# A minibinder along the strand edge of a Bacillaceae sporulation protein

A lysine stands at one end of an exposed strand edge on the target, a sporulation protein from Bacillaceae, and the site runs from there past alternating polar and hydrophobic side chains. All structures and outcomes here are computed, so statements about binding are predictions from a modelled interface, not measurements.

Target sequence, possibly a single domain: MILRKYMSILGIGSAQIDLILNKEEFSPGECVKGYFLIKGGVIEQQLKRIDCDLVAADLSAGSEGVLETANILTSKQIQADEQNRIDFVFRLPLNLTESNEERSYFFNTRLVFDEGVISKDQDFITVVKGD

Starting minibinder, 87 residues: DDVDPDREFDSVDELIAYVRARARTQDQYLAAFELIARYANRTDEAARLIAVFYELIGRAAEFRIHAGVYPDEDGELLFVVRSRREQ

The binder's second strand and following loop pair with the backbone of target Leu67, Thr69, Asn71 and Leu73. Binder Asp72 and Asp74 form salt bridges with target Lys76, while binder Asp6 and Glu34 meet target Lys48 and Arg49, respectively. Every substitution is made in the binder, on the best design so far, and is judged against that design.

## The paired strand and its ends

Problem: What does Arg84Val, at the end of the second strand, do to the ranking?

Solution: The design ranks higher. Arginine only grazes target Leu67 and Glu68, whereas valine rests against that glutamate. Farther along, binder Glu76 gains contacts with target Thr74, Ser75 and Lys76, although binder Val80 leaves target Ile72. Valine's preference for strands may steady the pairing. Val84 is carried forward.

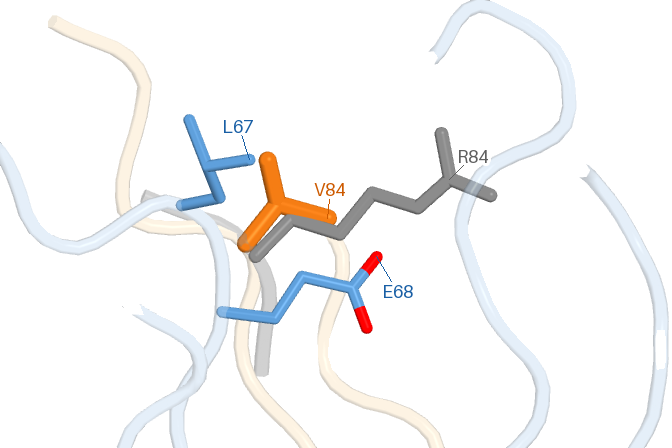
Arg84Val beside target Leu67 and Glu68, with the old side chain gray, the new one orange and target residues blue. Throughout, dashed lines are the polar contacts of just the one model drawn; the discussion ignores those that don't recur across predictions.

Problem: How does Val81His, in the middle of that strand, fare?

Solution: The modelled interface deteriorates sharply. Histidine keeps valine's backbone bond to target Asn71, adds a hydrogen bond to it and touches target Leu73, which binder Glu34 no longer reaches. The added contacts apparently cannot make up for losing a compact, beta-branched residue suited to a strand.

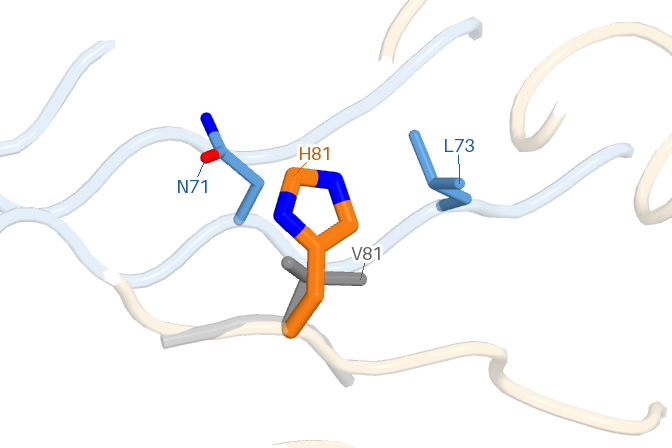
Val81His with target Asn71 and Leu73.

Problem: What follows from Arg85Lys, in the loop after the strand?

Solution: Predicted binding is about the same. Lysine retains the backbone bond to target Leu67 and the packing against target Val66 and Leu67, giving up arginine's contact with target Glu68. One long, positive side chain seems to stand in for another. The binder keeps Arg85.

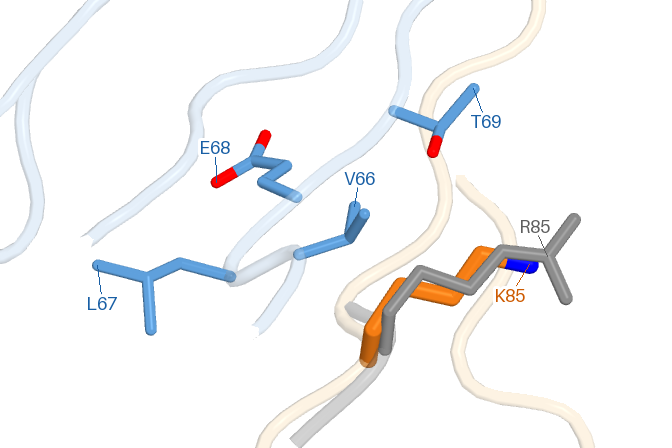
Arg85Lys near target Val66, Leu67, Glu68 and Thr69.

Problem: Where does a design with Ser83Asn, in the second strand, rank?

Solution: It ranks lower. Both residues pair with the backbone of target Thr69, but the surroundings shift: binder Leu30 and Phe33 meet target Leu73 in place of binder Glu34, and binder Val84 leaves target Glu68. The larger asparagine may fit this spot less easily.

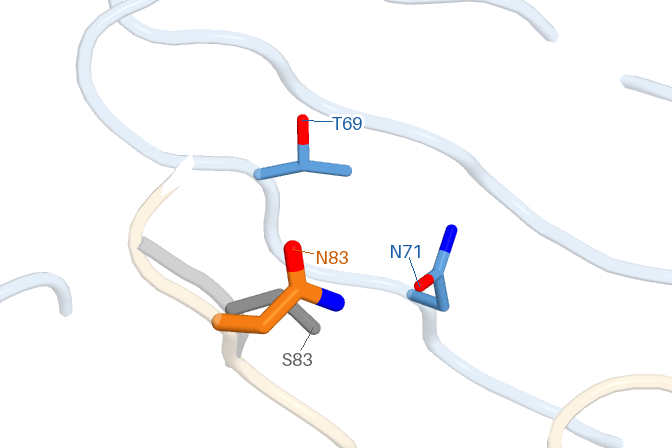
Ser83Asn opposite target Thr69 and Asn71.

Problem: What is the effect of Glu76His, at the start of the strand?

Solution: The ranking hardly moves. Histidine still lies against target Lys76 and bonds to the backbone of target Ser75. Glutamate's other hydrogen bonds, to target Thr74 and Ser75, disappear, perhaps offset by a new backbone hydrogen bond between binder Leu77 and target Thr74. Histidine is not adopted.

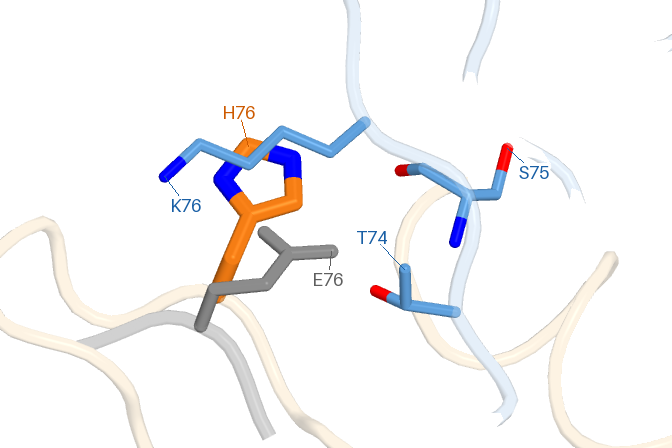
Glu76His beside target Thr74, Ser75 and Lys76.

Problem: How does the interface respond to Phe79Ala, within the same strand?

Solution: Predicted binding is much weaker. Alanine preserves the backbone bond to target Leu73 and even nestles against it. However, binder Glu34 loses both that leucine and its salt bridge to target Arg49, and binder Glu76 loses its bond to target Thr74. The ring probably supports the packing that positions the binder's helix and strand.

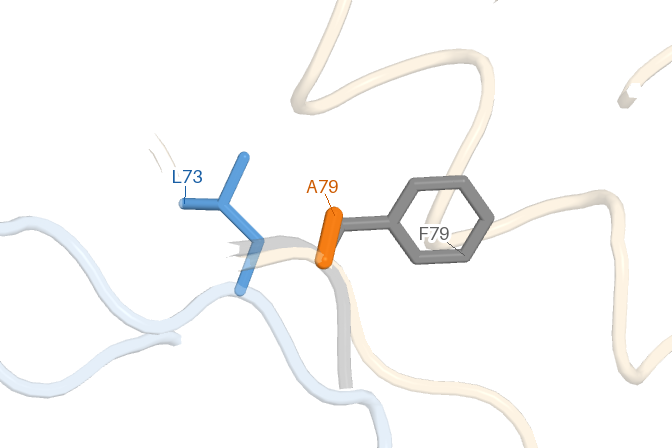
Phe79Ala with target Leu73.

## The second helix and a distant loop

Problem: What happens with Asp44Gly, in a binder loop?

Solution: The design is about level by the score. Neither residue has a lasting contact with the target, which probably explains why removing the charge matters little. Asp44 stays.

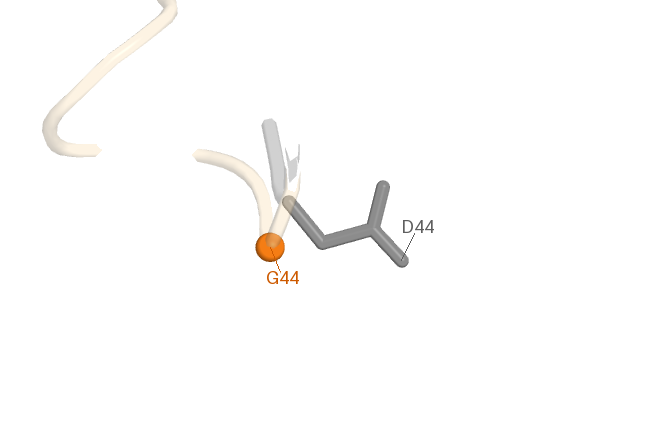
Asp44Gly, with no target residue near enough to draw.

Problem: How does the charge reversal Glu34Lys, on the second helix, compare?

Solution: It is inferior by the score. Glutamate forms a salt bridge with target Arg49. Lysine touches target Arg49 and Leu73 but sets one positive charge beside another, so repulsion is the likely cost.

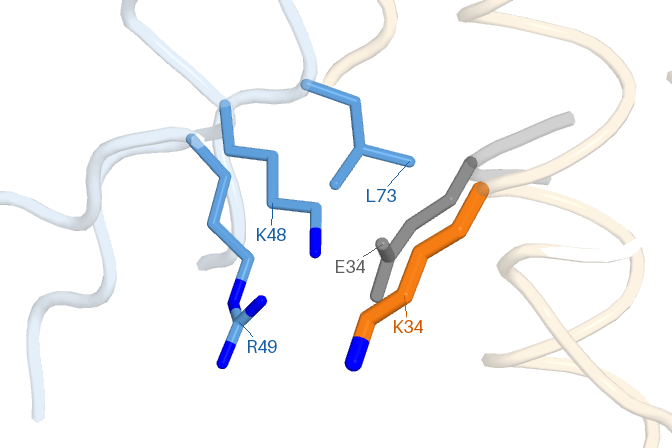
Glu34Lys near target Lys48, Arg49 and Leu73.

## Along the strand edge

Problem: What does Leu77Val, early in the second strand, do?

Solution: The modelled interface deteriorates. Leucine only skims target Leu73 and Thr74, and valine only the former, so direct contacts explain little. Neighbouring binder Glu76 loses hydrogen bonds to target Thr74 and the Ser75 backbone, suggesting an indirect effect.

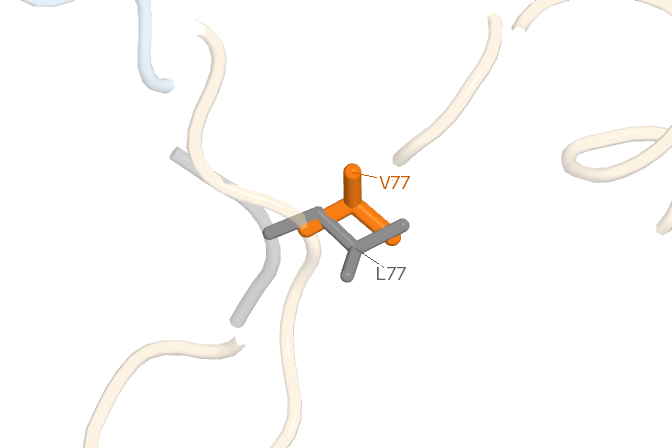
Leu77Val, with no target residue close enough to show.

Problem: How does Arg85Tyr, an aromatic substitution just past the strand, fare?

Solution: It ranks about the same. Like arginine, tyrosine lies against target Val66, Leu67 and Glu68 and bonds to that leucine's backbone. Together with the lysine result, this suggests that the position accepts varied large side chains and needs no charge. Arginine remains.

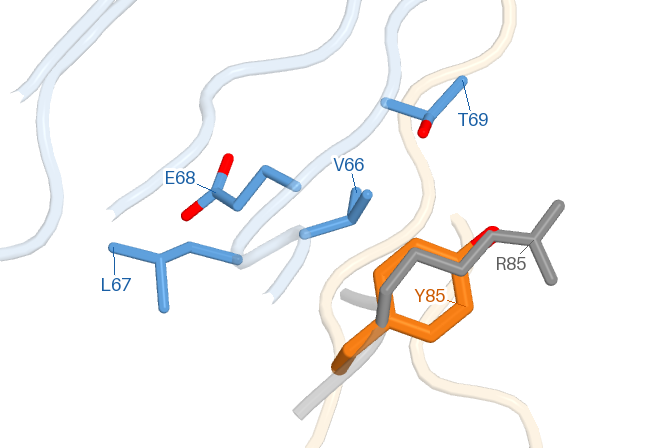
Arg85Tyr beside target Val66, Leu67, Glu68 and Thr69.

Problem: What comes of Ser83Asp, which puts an acid in the strand?

Solution: The design ranks far lower. The backbone bond to target Thr69 survives, but binder Glu34 leaves target Leu73 and binder Arg85 leaves target Glu68. Aspartate, like asparagine, is larger than serine and a poor strand former. Confining its charge at the interface may add a further penalty.

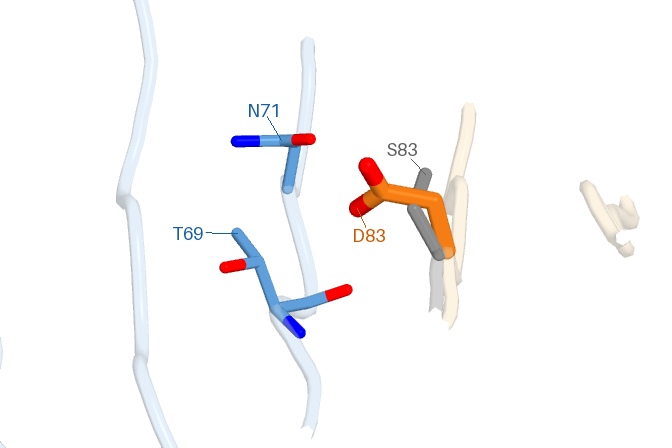
Ser83Asp opposite target Thr69 and Asn71.

## The flanking loop and helix

Problem: What does Asp74Ile, in the loop before the second strand, do to predicted binding?

Solution: Predicted binding is far weaker. Aspartate forms a salt bridge with target Lys76, which isoleucine cannot supply. The variant cannot be placed reliably on the target, so its contacts are unknown and the lost charge pair is only a plausible cause.

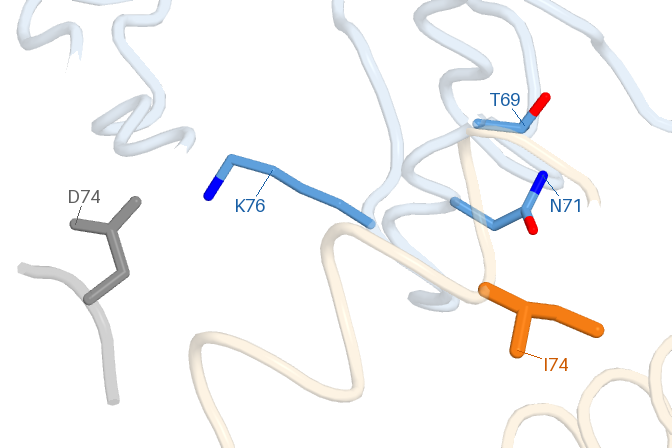
Asp74Ile laid onto the earlier design's pose, with target Thr69, Asn71 and Lys76.

Problem: Where does Phe33Tyr, on the second helix, leave the design?

Solution: The modelled interface is essentially as good as before. Either ring merely brushes target Leu73, so the added hydroxyl seems to have little to act on. Phe33 is retained.

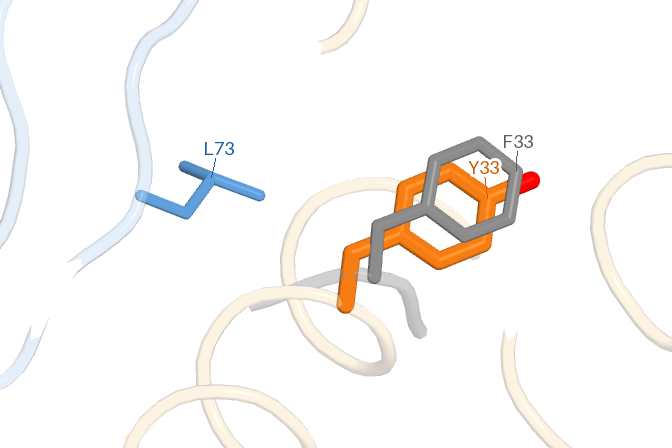
Phe33Tyr with target Leu73.

## Side chains of the binder's strands

Problem: How does Glu76Asn, at the start of the second strand, compare?

Solution: It is superior by the score. Asparagine keeps a hydrogen bond to target Thr74 and contact with target Lys76, while dropping the bonds to target Ser75. Binder Leu77 gains a backbone hydrogen bond with target Thr74. Histidine also allows that bond and removes the negative charge, yet brings no gain, so asparagine's smaller size and retained threonine bond may be what matters. Asn76 joins Val84 in the best design so far.

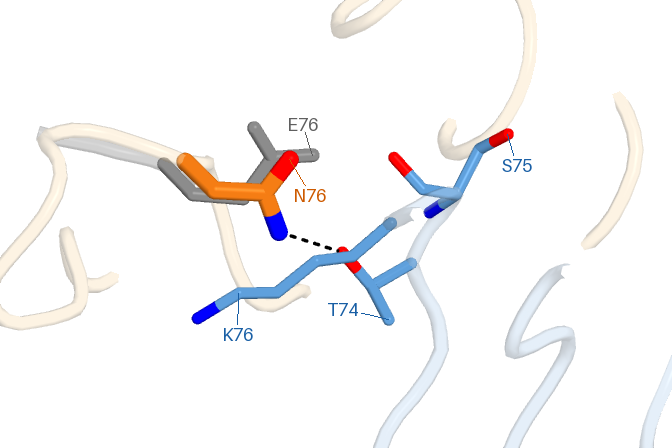
Glu76Asn beside target Thr74, Ser75 and Lys76.

Problem: What is the result of Arg82Gln, farther along the strand?

Solution: The modelled interface improves. Arginine's salt bridge with target Glu68 becomes a hydrogen bond. Glutamine keeps the contact with target Phe90 and the bond to the backbone of target Arg91, and also settles against target Ala70, while binder Val81 closes on target Asn71. A snugger fit may outweigh the lost charge pair. Gln82 is carried forward.

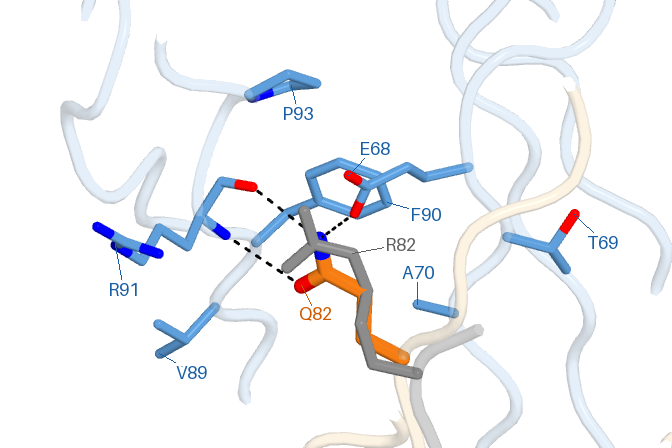
Arg82Gln among target Glu68, Ala70, Phe90, Arg91 and their neighbours.

Problem: What does Val81Thr, a polar substitution in mid-strand, change?

Solution: Predicted binding changes little. Threonine keeps the backbone pairing with target Asn71 and trades valine's packing there for a hydrogen bond. Given the histidine result, a small, branched shape appears to matter more than polarity. Val81 stays.

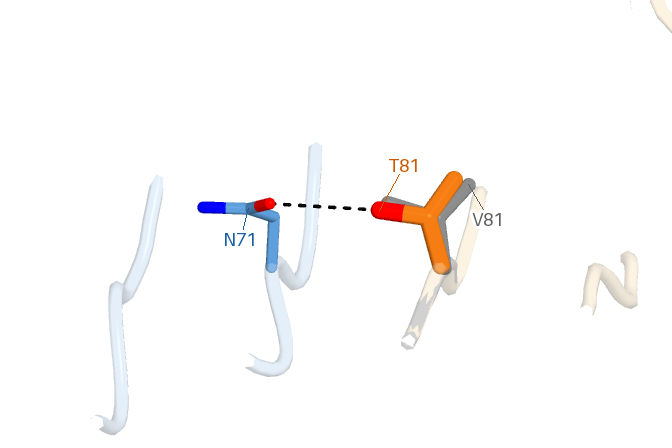
Val81Thr with target Asn71.

Problem: How does Gln82Asp, at the next strand position, rank?

Solution: This design ranks lower. Aspartate scarcely reaches target Thr69 and Ala70, and lacks glutamine's links to target Glu68, Phe90 and Arg91. It is probably too short to span a gap that glutamine and arginine both cross, and its charge may sit poorly near the target's glutamate.

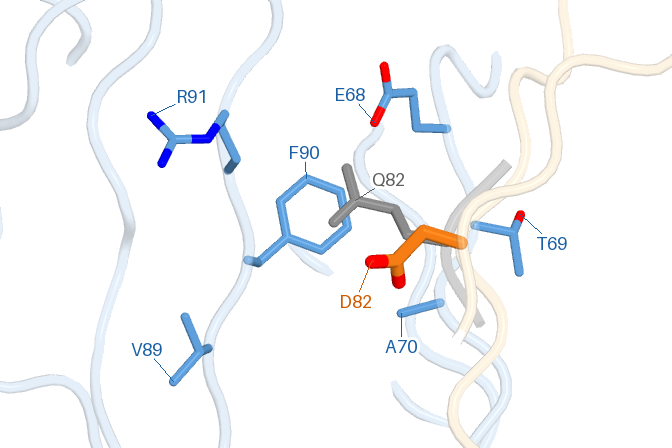
Gln82Asp with target Glu68, Thr69, Ala70, Val89, Phe90 and Arg91.

Problem: What follows from Leu78Gly, in the second strand?

Solution: The design is greatly inferior by the score. Leucine covers target Ile72 and Thr74, whereas glycine makes only glancing contact with target Leu73. Binder Arg38 and Asn76 also lose their packing against target Ser75 and Lys76, respectively. Lost hydrophobic burial and a more flexible strand probably both contribute.

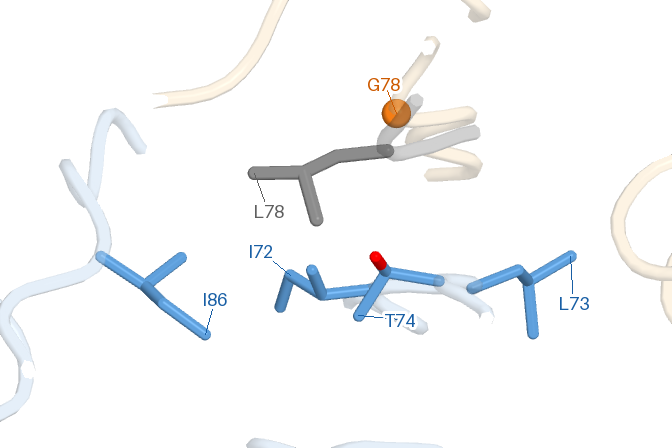
Leu78Gly near target Ile72, Leu73, Thr74 and Ile86.

Problem: What is the effect of Asp72Lys, on the first strand?

Solution: Predicted binding is weaker. The salt bridge with target Lys76 gives way to a hydrogen bond to the backbone of target Arg85. That bond apparently does not replace the attraction between an acid and the target's lysine.

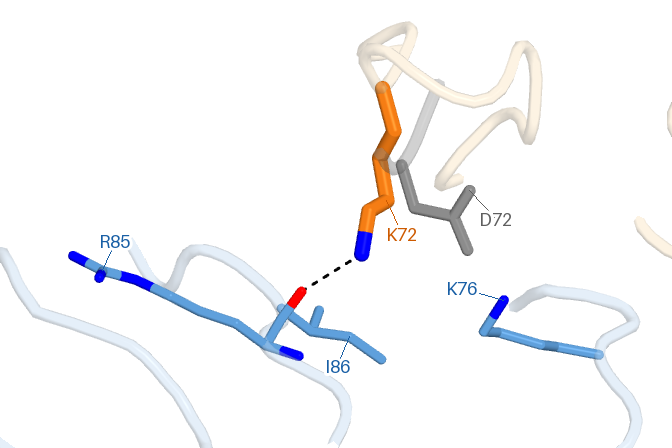
Asp72Lys with target Lys76, Arg85 and Ile86.

## The whole interface

The best design overall carries Glu76Asn, Arg82Gln and Arg84Val. It ranks far higher than the start, and its interface is predicted with confidence.

Final sequence: DDVDPDREFDSVDELIAYVRARARTQDQYLAAFELIARYANRTDEAARLIAVFYELIGRAAEFRIHAGVYPDEDGNLLFVVQSVREQ

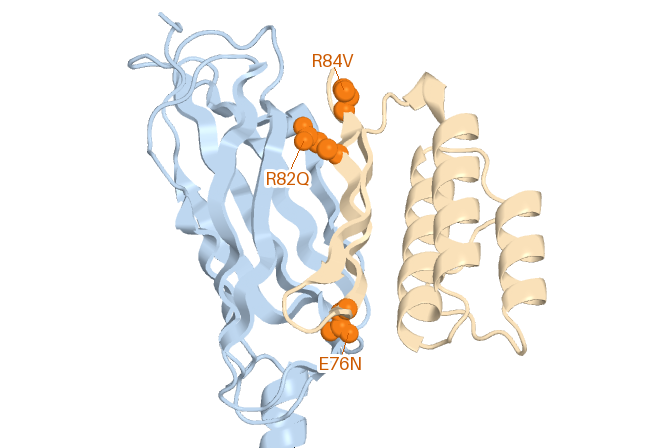
The final complex, with the target pale blue, the binder pale orange and the side chains from Glu76Asn, Arg82Gln and Arg84Val as orange spheres.

## What this target wants from a binder

The predictions favor a strand that pairs binder positions 79, 81, 83 and 85 with the backbone of target Leu73, Asn71, Thr69 and Leu67. Along the binder, they favor bulky hydrophobic Leu78 and Phe79, a compact branched valine or threonine at 81, and a small serine at 83. Leucine is preferred to valine at 77, and valine to arginine at 84. Neutral amides suit binder positions 76 and 82: asparagine beside target Thr74, and glutamine reaching target Glu68, Phe90 and Arg91.

Around the strand, the predictions favor acids facing the target's positive charges, with binder Glu34 at target Arg49 and binder Asp72 and Asp74 at target Lys76. Binder positions 33, 44 and 85 tolerate the substitutions tried. The changes to avoid in the binder, by these models, are replacing those acids with positive or hydrophobic residues, stripping the side chain at 78 or 79, and placing histidine at 81, aspartate at 82, or asparagine or aspartate at 83.